Student: The target is an acyl carrier protein from Breoghania sp., with this sequence: MTEYSDPIVIDEFRTLAASILHIETGTIDIDKPLNEAGMNSIEIIDFIRQVERRYNIQIQPEKLTDFTLAGIAAAVPASARG

The starting binder is a nanobody: QVQLVESGGGLVQAGGSLRLACIASGRTSSIWVMAWFRQAPGKEREFVAAIFSILNEAYYGESVKGRFTISRDNAKNTVYLQMNRLKPEDTAVYFCAAGSDSSFDLSDPGDYDFWGQGTQVTVSS

Here is the predicted structure of the unmutated complex.
């Protein structure tokens, strides 16, 4: 988990999540599931698809065990971040 | 690619219940949403219900809300449609659909990449 928690990636994810939820970035808890933060499934998929485009990757839905920012960041391969 | 096979259709009296199943096979790990559509003779294909692979969150067409329940068994790559309090107007061919693309209007058949061949549901009065 922590091996994929790049501070730059997490900061980008906070900005994206805050934009989707129409809230301030500083209120985003990286360990709180996005659905508990107010996103429905469509918004979560939109978040993930924006991540996929940003890093030119394909995230498989079956590999996501939770929908926290930290969990989704862990699904981004280290090679895609370099 | 993904193959979808529906089952569970048949003849049922009004007020009765029926459960449809859709089994997905092939490259199913890329599927974000599975849905049911239906088409009655002389009508356009109508959105019935959808379920996302994440959170098992379900969405329903207005005409079936409260009567139909969509659910998913990830271990079997199977989606179910439990249809209760069936009416003659529910008579249609029911199609399973799956989408792997980023653009999703749940009610637009064009947003779904894969389709089954359909199963007939007939509700008699």
């Amino acid at each position: 988990m922590t091996e994929y928690s790049d501070p730059i990636v997490i900061d980008e994810f906070r900005t994206l999540a805050a934009s989707i939820l129409h809230i301030e970035t500083g209120t985003i808890d990286i360990d709180k599931p996005l659905n508990e933060a107010g996103m429905n499934s469509i918004e979560i998929i939109d978040f993930i698809r924006q991540v996929e485009r940003r890093y030119n990757i394909q995230i498989q839905p079956e590999k996501l065990t939770d929908f926290t920012l930290a969990g989704i960041a862990a699904a981004v391969p280290a090679s895609a971040r370099g | 690619q993904v193959q979808l096979v529906e089952s569970g259709g048949g003849l049922v009296q009004a007020g009765g219940s029926l459960r449809l199943a859709c089994i997905a096979s092939g490259r199913t790990s890329s599927i974000w949403v599975m849905a049911w559509f239906r088409q009655a003779p002389g009508k356009e294909r109508e959105f019935v219900a959808a379920i996302f692979s994440i959170l098992n969150e379900a969405y329903y067409g207005e005409s079936v809300k409260g009567r139909f329940t969509i659910s998913r068994d990830n271990a079997k790559n199977t989606v179910y449609l439990q249809m209760n309090r069936l009416k003659p107007e529910d008579t249609a061919v029911y199609f399973c659909a799956a989408g792997s693309d980023s653009s999703f209007d749940l009610s637009d058949p064009g947003d779904y990449d894969f389709w089954g061949q359909g199963t007939q549901v007939t509700v008699s009065s």

With residues numbered sequentially along each chain, how does it sit?

Tutor: Every structure and every verdict on binding here comes from computation, not experiment. In CDR1, W32 lies against target I45, I48 and P61. In CDR2, F52, I54, L55 and Y59 cover a patch including target S41, I42, I45 and F67, while E57 hydrogen-bonds to target S41. In CDR3, S102 and F104 meet target R49.

Student: The first candidate is F52H/S102T. F52 rests on target S41, I42 and I45, and S102 on target R49. What happens?

Tutor: It scores below the start, which remains the working design. No reliable pose emerges, so contacts cannot explain the decline.

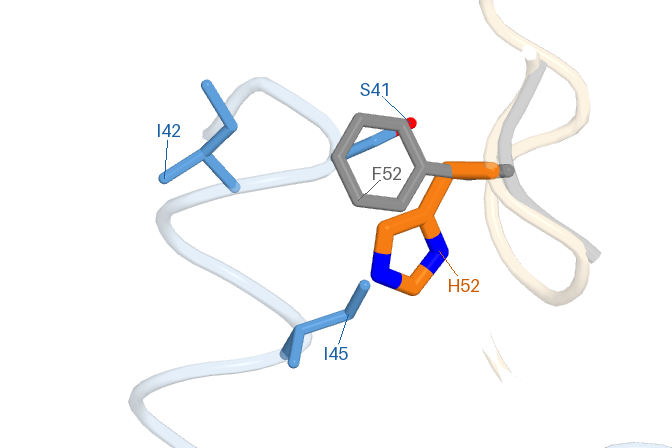
F52H, laid onto the earlier pose near target S41, I42 and I45, with the old side chain gray, the new one orange and target residues blue. The close-ups each come from a single predicted structure, whose polar contacts are dashed; only those that persist from model to model count as bonds in the text.

Student: What about F52L/S102W, replacing the same two residues?

Tutor: The pair is expected to hurt and is not kept. Again the binder's placement is uncertain, and neither mutation can be blamed separately.

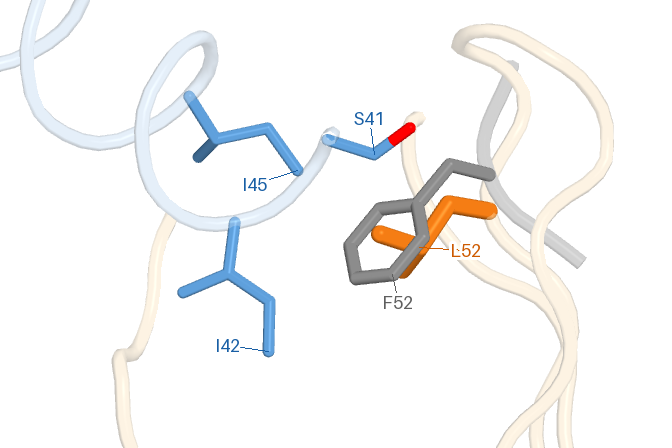
F52L beside target S41, I42 and I45.

Student: S102T/S103D/S107G alters CDR3. S102 contacts target R49, S103 grazes it, and S107 has no stable partner.

Tutor: The modelled interface improves greatly, making this the working design. T102 lies against target I45, R49 and E52 and hydrogen-bonds to E52. D103 contacts target R49 and forms a salt bridge with target R53, while W32 gains target L64. Threonine offers both a methyl and a hydroxyl, and aspartate complements the arginines, which probably suits this partly hydrophobic, partly charged helix. Still, the three mutations share the credit.

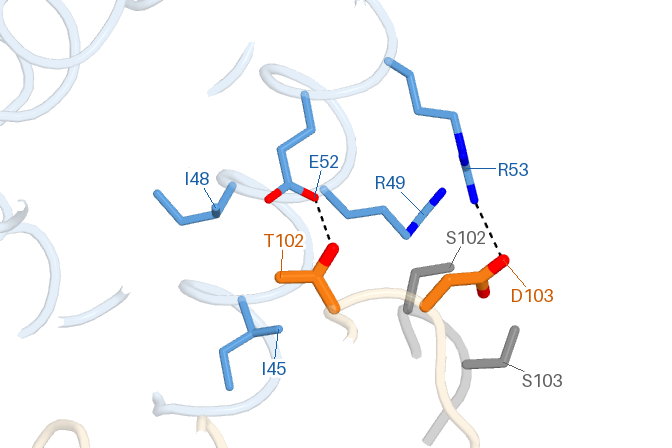
S102T/S103D with target I45, I48, R49, E52 and R53.

Student: In that design, S29 hydrogen-bonds to target E62, and D103 pairs with target R53. How does S29T/D103F fare?

Tutor: It is computed to be unfavorable and is dropped. T29 still touches target E62 and F103 target R49, but the hydrogen bond and salt bridge disappear. Those losses plausibly outweigh the contact L55 gains with target F67.

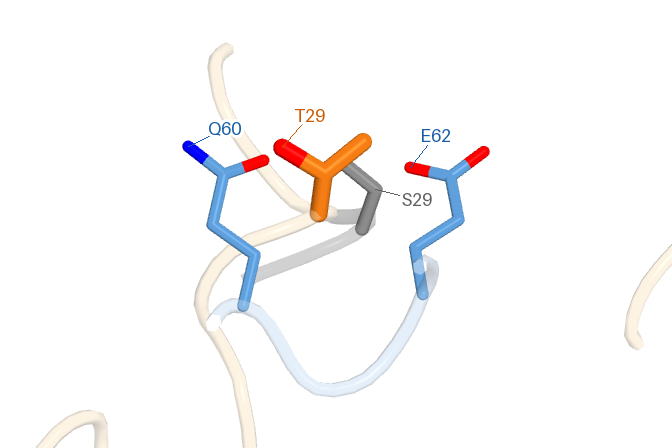
S29T near target Q60 and E62.

Student: S29K/L55N/D103Y changes those two positions along with L55, which leans on target N35. What is the result?

Tutor: The modelled interface deteriorates sharply, so the working design stands. K29 touches target E62 without a salt bridge, N55 hydrogen-bonds to target S41, and Y103 keeps only target R49. W32 also loses target L64. Both aromatic replacements at 103 sacrifice the charge pair, a likely cost, though neither comes alone.

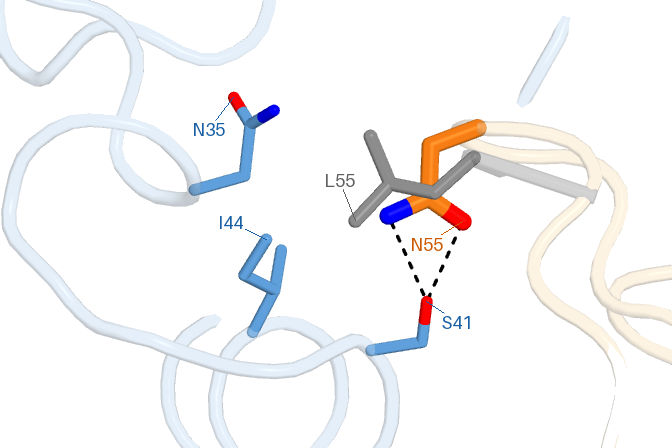
L55N with target N35, S41 and I44.

Student: And S100T/D101T? S100 only brushes target Q58, and D101 makes no lasting contact.

Tutor: This candidate scores above the working design and replaces it. T100 still brushes target Q58 and T101 has no steady partner, so contacts do not explain the gain. Branched threonines might favor a useful loop shape, but that is conjecture.

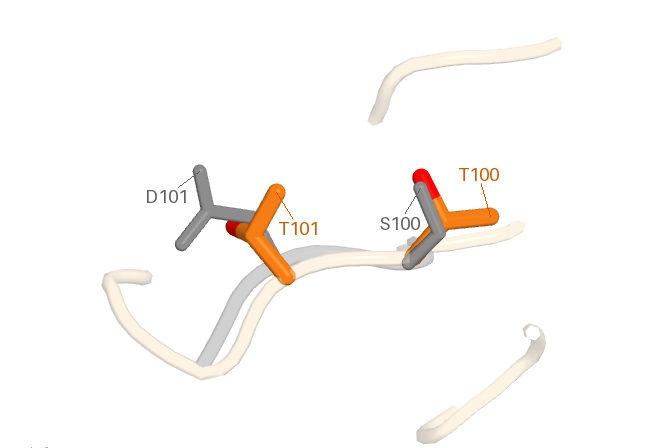
S100T/D101T, with no target residue close enough to draw.

Student: Consider S30A/I54V/F104Y. S30 skims target Q60 and P61, I54 sits among target S41, I44, I45 and F67, and F104 now rests on target I45.

Tutor: Together they are expected to hurt, and none is retained. V54 keeps its neighbors and adds a backbone hydrogen bond to target S41, and R27 gains a hydrogen bond to target Q60. However, Y104 hardly reaches target I45, and A30 skims only target P61. Looser hydrophobic packing may cost more than the new bonds return.

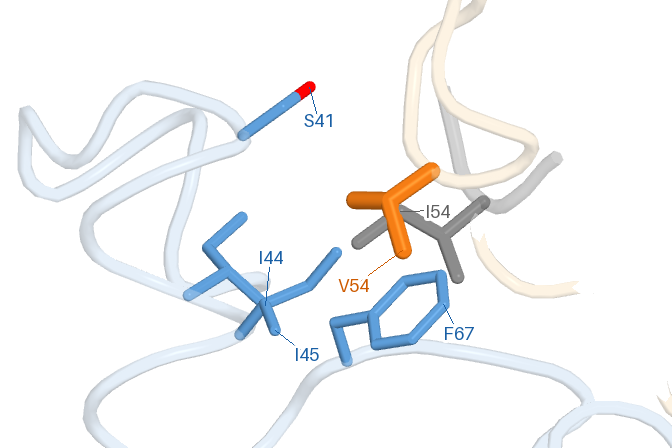
I54V among target S41, I44, I45 and F67.

Student: F52A/D105E removes the ring lying on target S41, I42 and I45, and lengthens D105, which has no regular contact. Does it matter?

Tutor: It scores about level, leaving the working design unchanged. A52 only grazes target S41 and I45, and L55 loses target S41. Meanwhile, I54's backbone hydrogen-bonds to target S41, and Y59 bonds to the backbone of target S41 and I42. These gains may offset the missing ring.

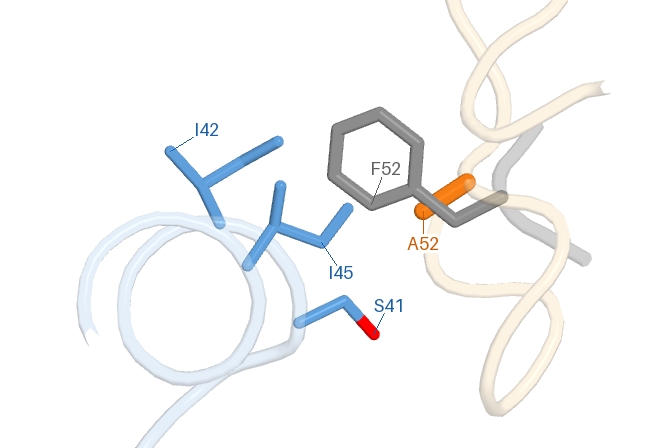
F52A near target S41, I42 and I45.

Student: What of I31S/L106R? I31 lightly touches target P61, as L106 does target I42.

Tutor: The modelled interface deteriorates, and the pair is set aside. S31 and R106 keep the same faint contacts, which leaves the cause unclear. The original hydrophobic side chains may help support the binder's loops.

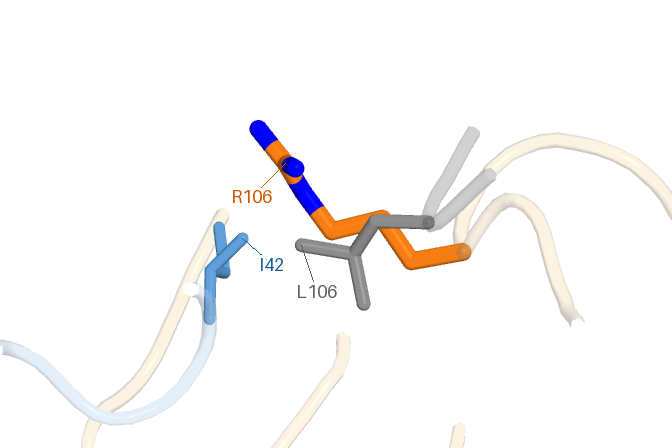
L106R beside target I42.

Student: F52Y/F104E changes two rings, F52 on target S41, I42 and I45, and F104 on target I45. How does it score?

Tutor: Far below the working design, which stays. Y52 retains target I42 and I45, but E104 has no stable contact. Elsewhere, I54 loses its packing against target S41, E57 against target N40, and T102 against target E52. A carboxylate probably suits the isoleucine patch poorly, although the added hydroxyl at 52 could contribute.

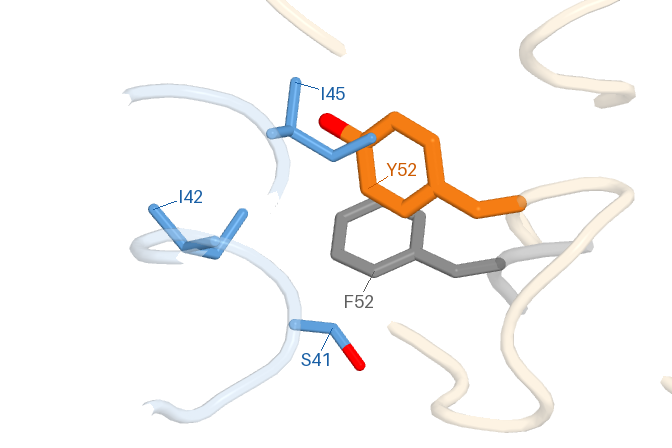
F52Y with target S41, I42 and I45.

Student: F52Q/Y59A replaces that same F52 together with Y59, which lies on target I42.

Tutor: This is computed to be strongly unfavorable and is discarded. There is no trustworthy pose to inspect. Removing both rings might strip too much cover from target I42, but that remains a guess.

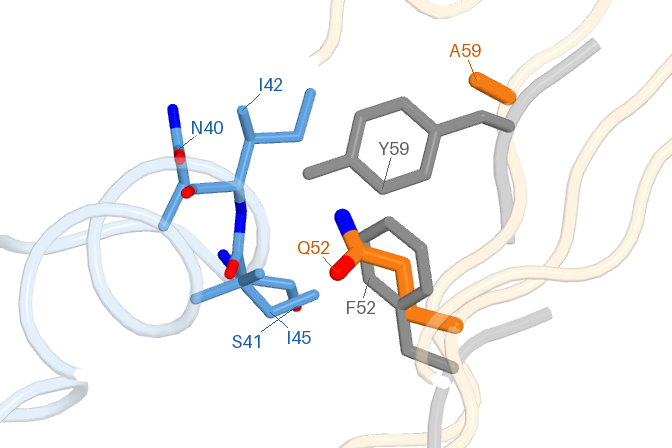
F52Q/Y59A near target N40, S41, I42 and I45.

Student: How about F52A/D108N? F52 still covers target S41, I42 and I45, while D108 has no consistent partner.

Tutor: The modelled interface holds roughly steady, and neither mutation is adopted. A52 again makes only faint contact, and L55 loses target S41. I54 and Y59 gain hydrogen bonds to that serine, and F104 reaches target I42. Once more, neighbors seem to compensate for the small side chain.

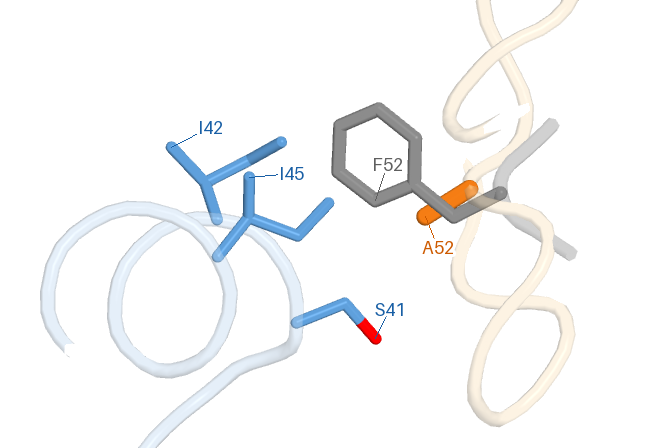
F52A alongside target S41, I42 and I45.

Student: S30R/Y59W enlarges S30, at the fringe of target Q60 and P61, and Y59, on target I42. What follows?

Tutor: The pair is computed to be about neutral, so the working design stays. R30 skims target Q58, Q60 and P61, while W59 keeps target I42 and adds N40. Another aromatic apparently serves at 59, with no clear benefit from the extra reach.

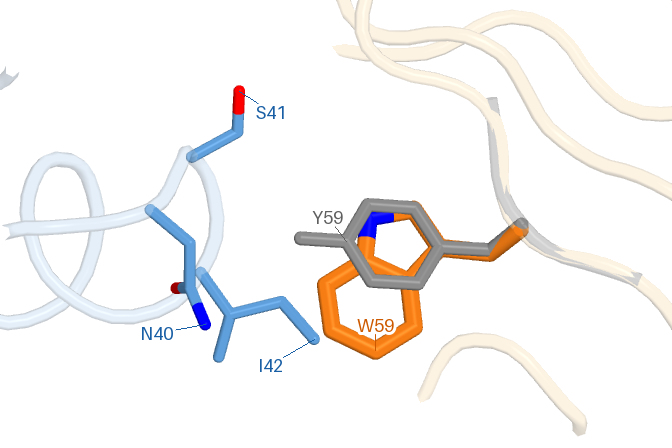
Y59W with target N40, S41 and I42.

Student: F52A/S53T changes adjacent binder residues. F52 contacts target S41, I42 and I45, and S53 just reaches target P61.

Tutor: The pair is expected to help and joins the working design. A52 grazes target S41 and I45, T53 has no steady contact, and both F104 and L106 settle against target I42. S29 loses its hydrogen bond to target E62, and L55 its contact with target S41. Removing the ring may let CDR3 move closer. Since F52A is neutral with other partners, T53 may assist by shaping CDR2, though it is never tested alone.

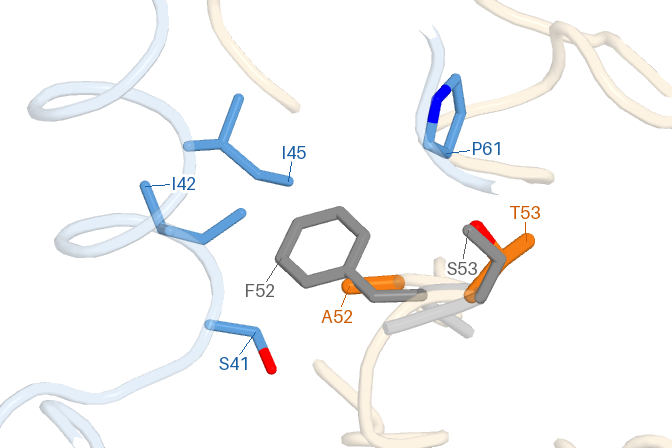
F52A/S53T with target S41, I42, I45 and P61.

Student: From there, what does S29W/Y59N do? S29 touches target E62, and Y59 lies against target I42.

Tutor: It scores below the working design and is left out. W29 still meets target E62, but N59 scarcely reaches target I42. Lost aromatic packing is a plausible cause, though the bulky tryptophan could also matter.

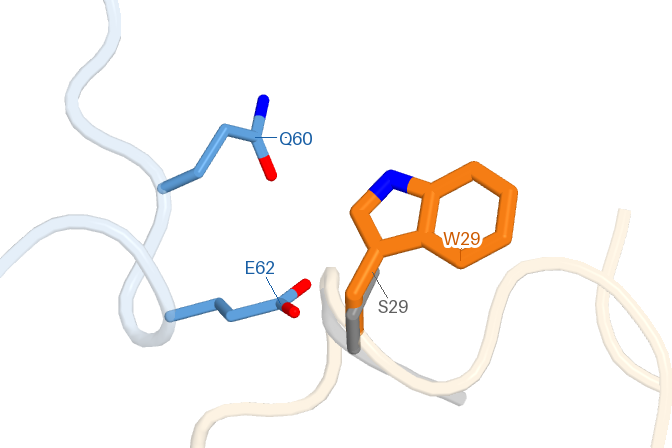
S29W near target Q60 and E62.

Student: And S29H/S30T, with S29 on target E62 and S30 brushing target Q60 and P61?

Tutor: The modelled interface is essentially unchanged, and the serines stay. H29 and T30 keep the same contacts, suggesting that this edge tolerates some variation.

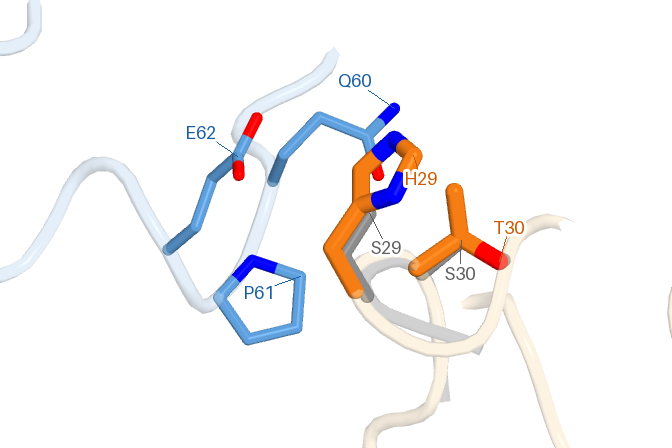
S29H/S30T beside target Q60, P61 and E62.

Student: Which design comes out best overall?

Tutor: The one carrying F52A/S53T/S100T/D101T/S102T/S103D/S107G. It scores far above the start, with moderate confidence in its predicted interface. Its sequence is: QVQLVESGGGLVQAGGSLRLACIASGRTSSIWVMAWFRQAPGKEREFVAAIATILNEAYYGESVKGRFTISRDNAKNTVYLQMNRLKPEDTAVYFCAAGTTTDFDLGDPGDYDFWGQGTQVTVSS

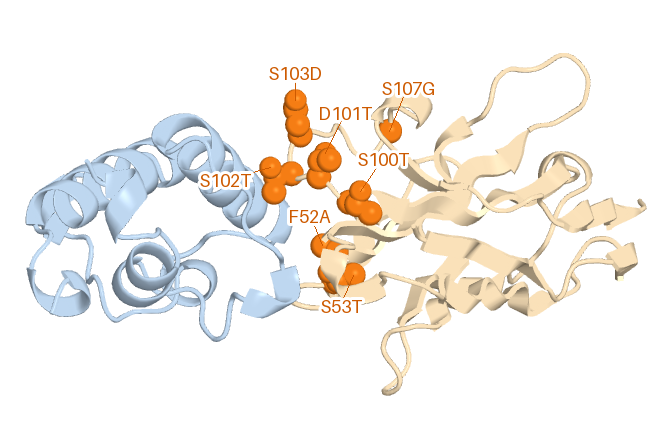
The final complex, with the target pale blue, the binder pale orange and side chains that differ from the start as orange spheres.

Student: So what does this target want from a binder?

Tutor: The predictions favor hydrophobic cover for its isoleucine-rich surface. That means W32 against target I45, I48, P61 and L64, I54 and L55 around target F67, and Y59, F104 and L106 on target I42. Polar partners border that patch: E57 hydrogen-bonds to target S41, T102 to target E52, and the acidic D103 pairs with target R53. W32 and E57 are never varied, so their importance is inferred from contacts alone.

Binder position 52 needs no ring, with alanine favored alongside T53, and the threonine pair at 100 and 101 is expected to help despite little contact. The predictions disfavor combinations that trade D103 for an aromatic, remove the ring at 59, or make 104 or 106 more polar, as well as those with histidine, leucine, glutamine or tyrosine at 52. Each of those mutations comes with others, so the cautions apply most firmly to the combinations.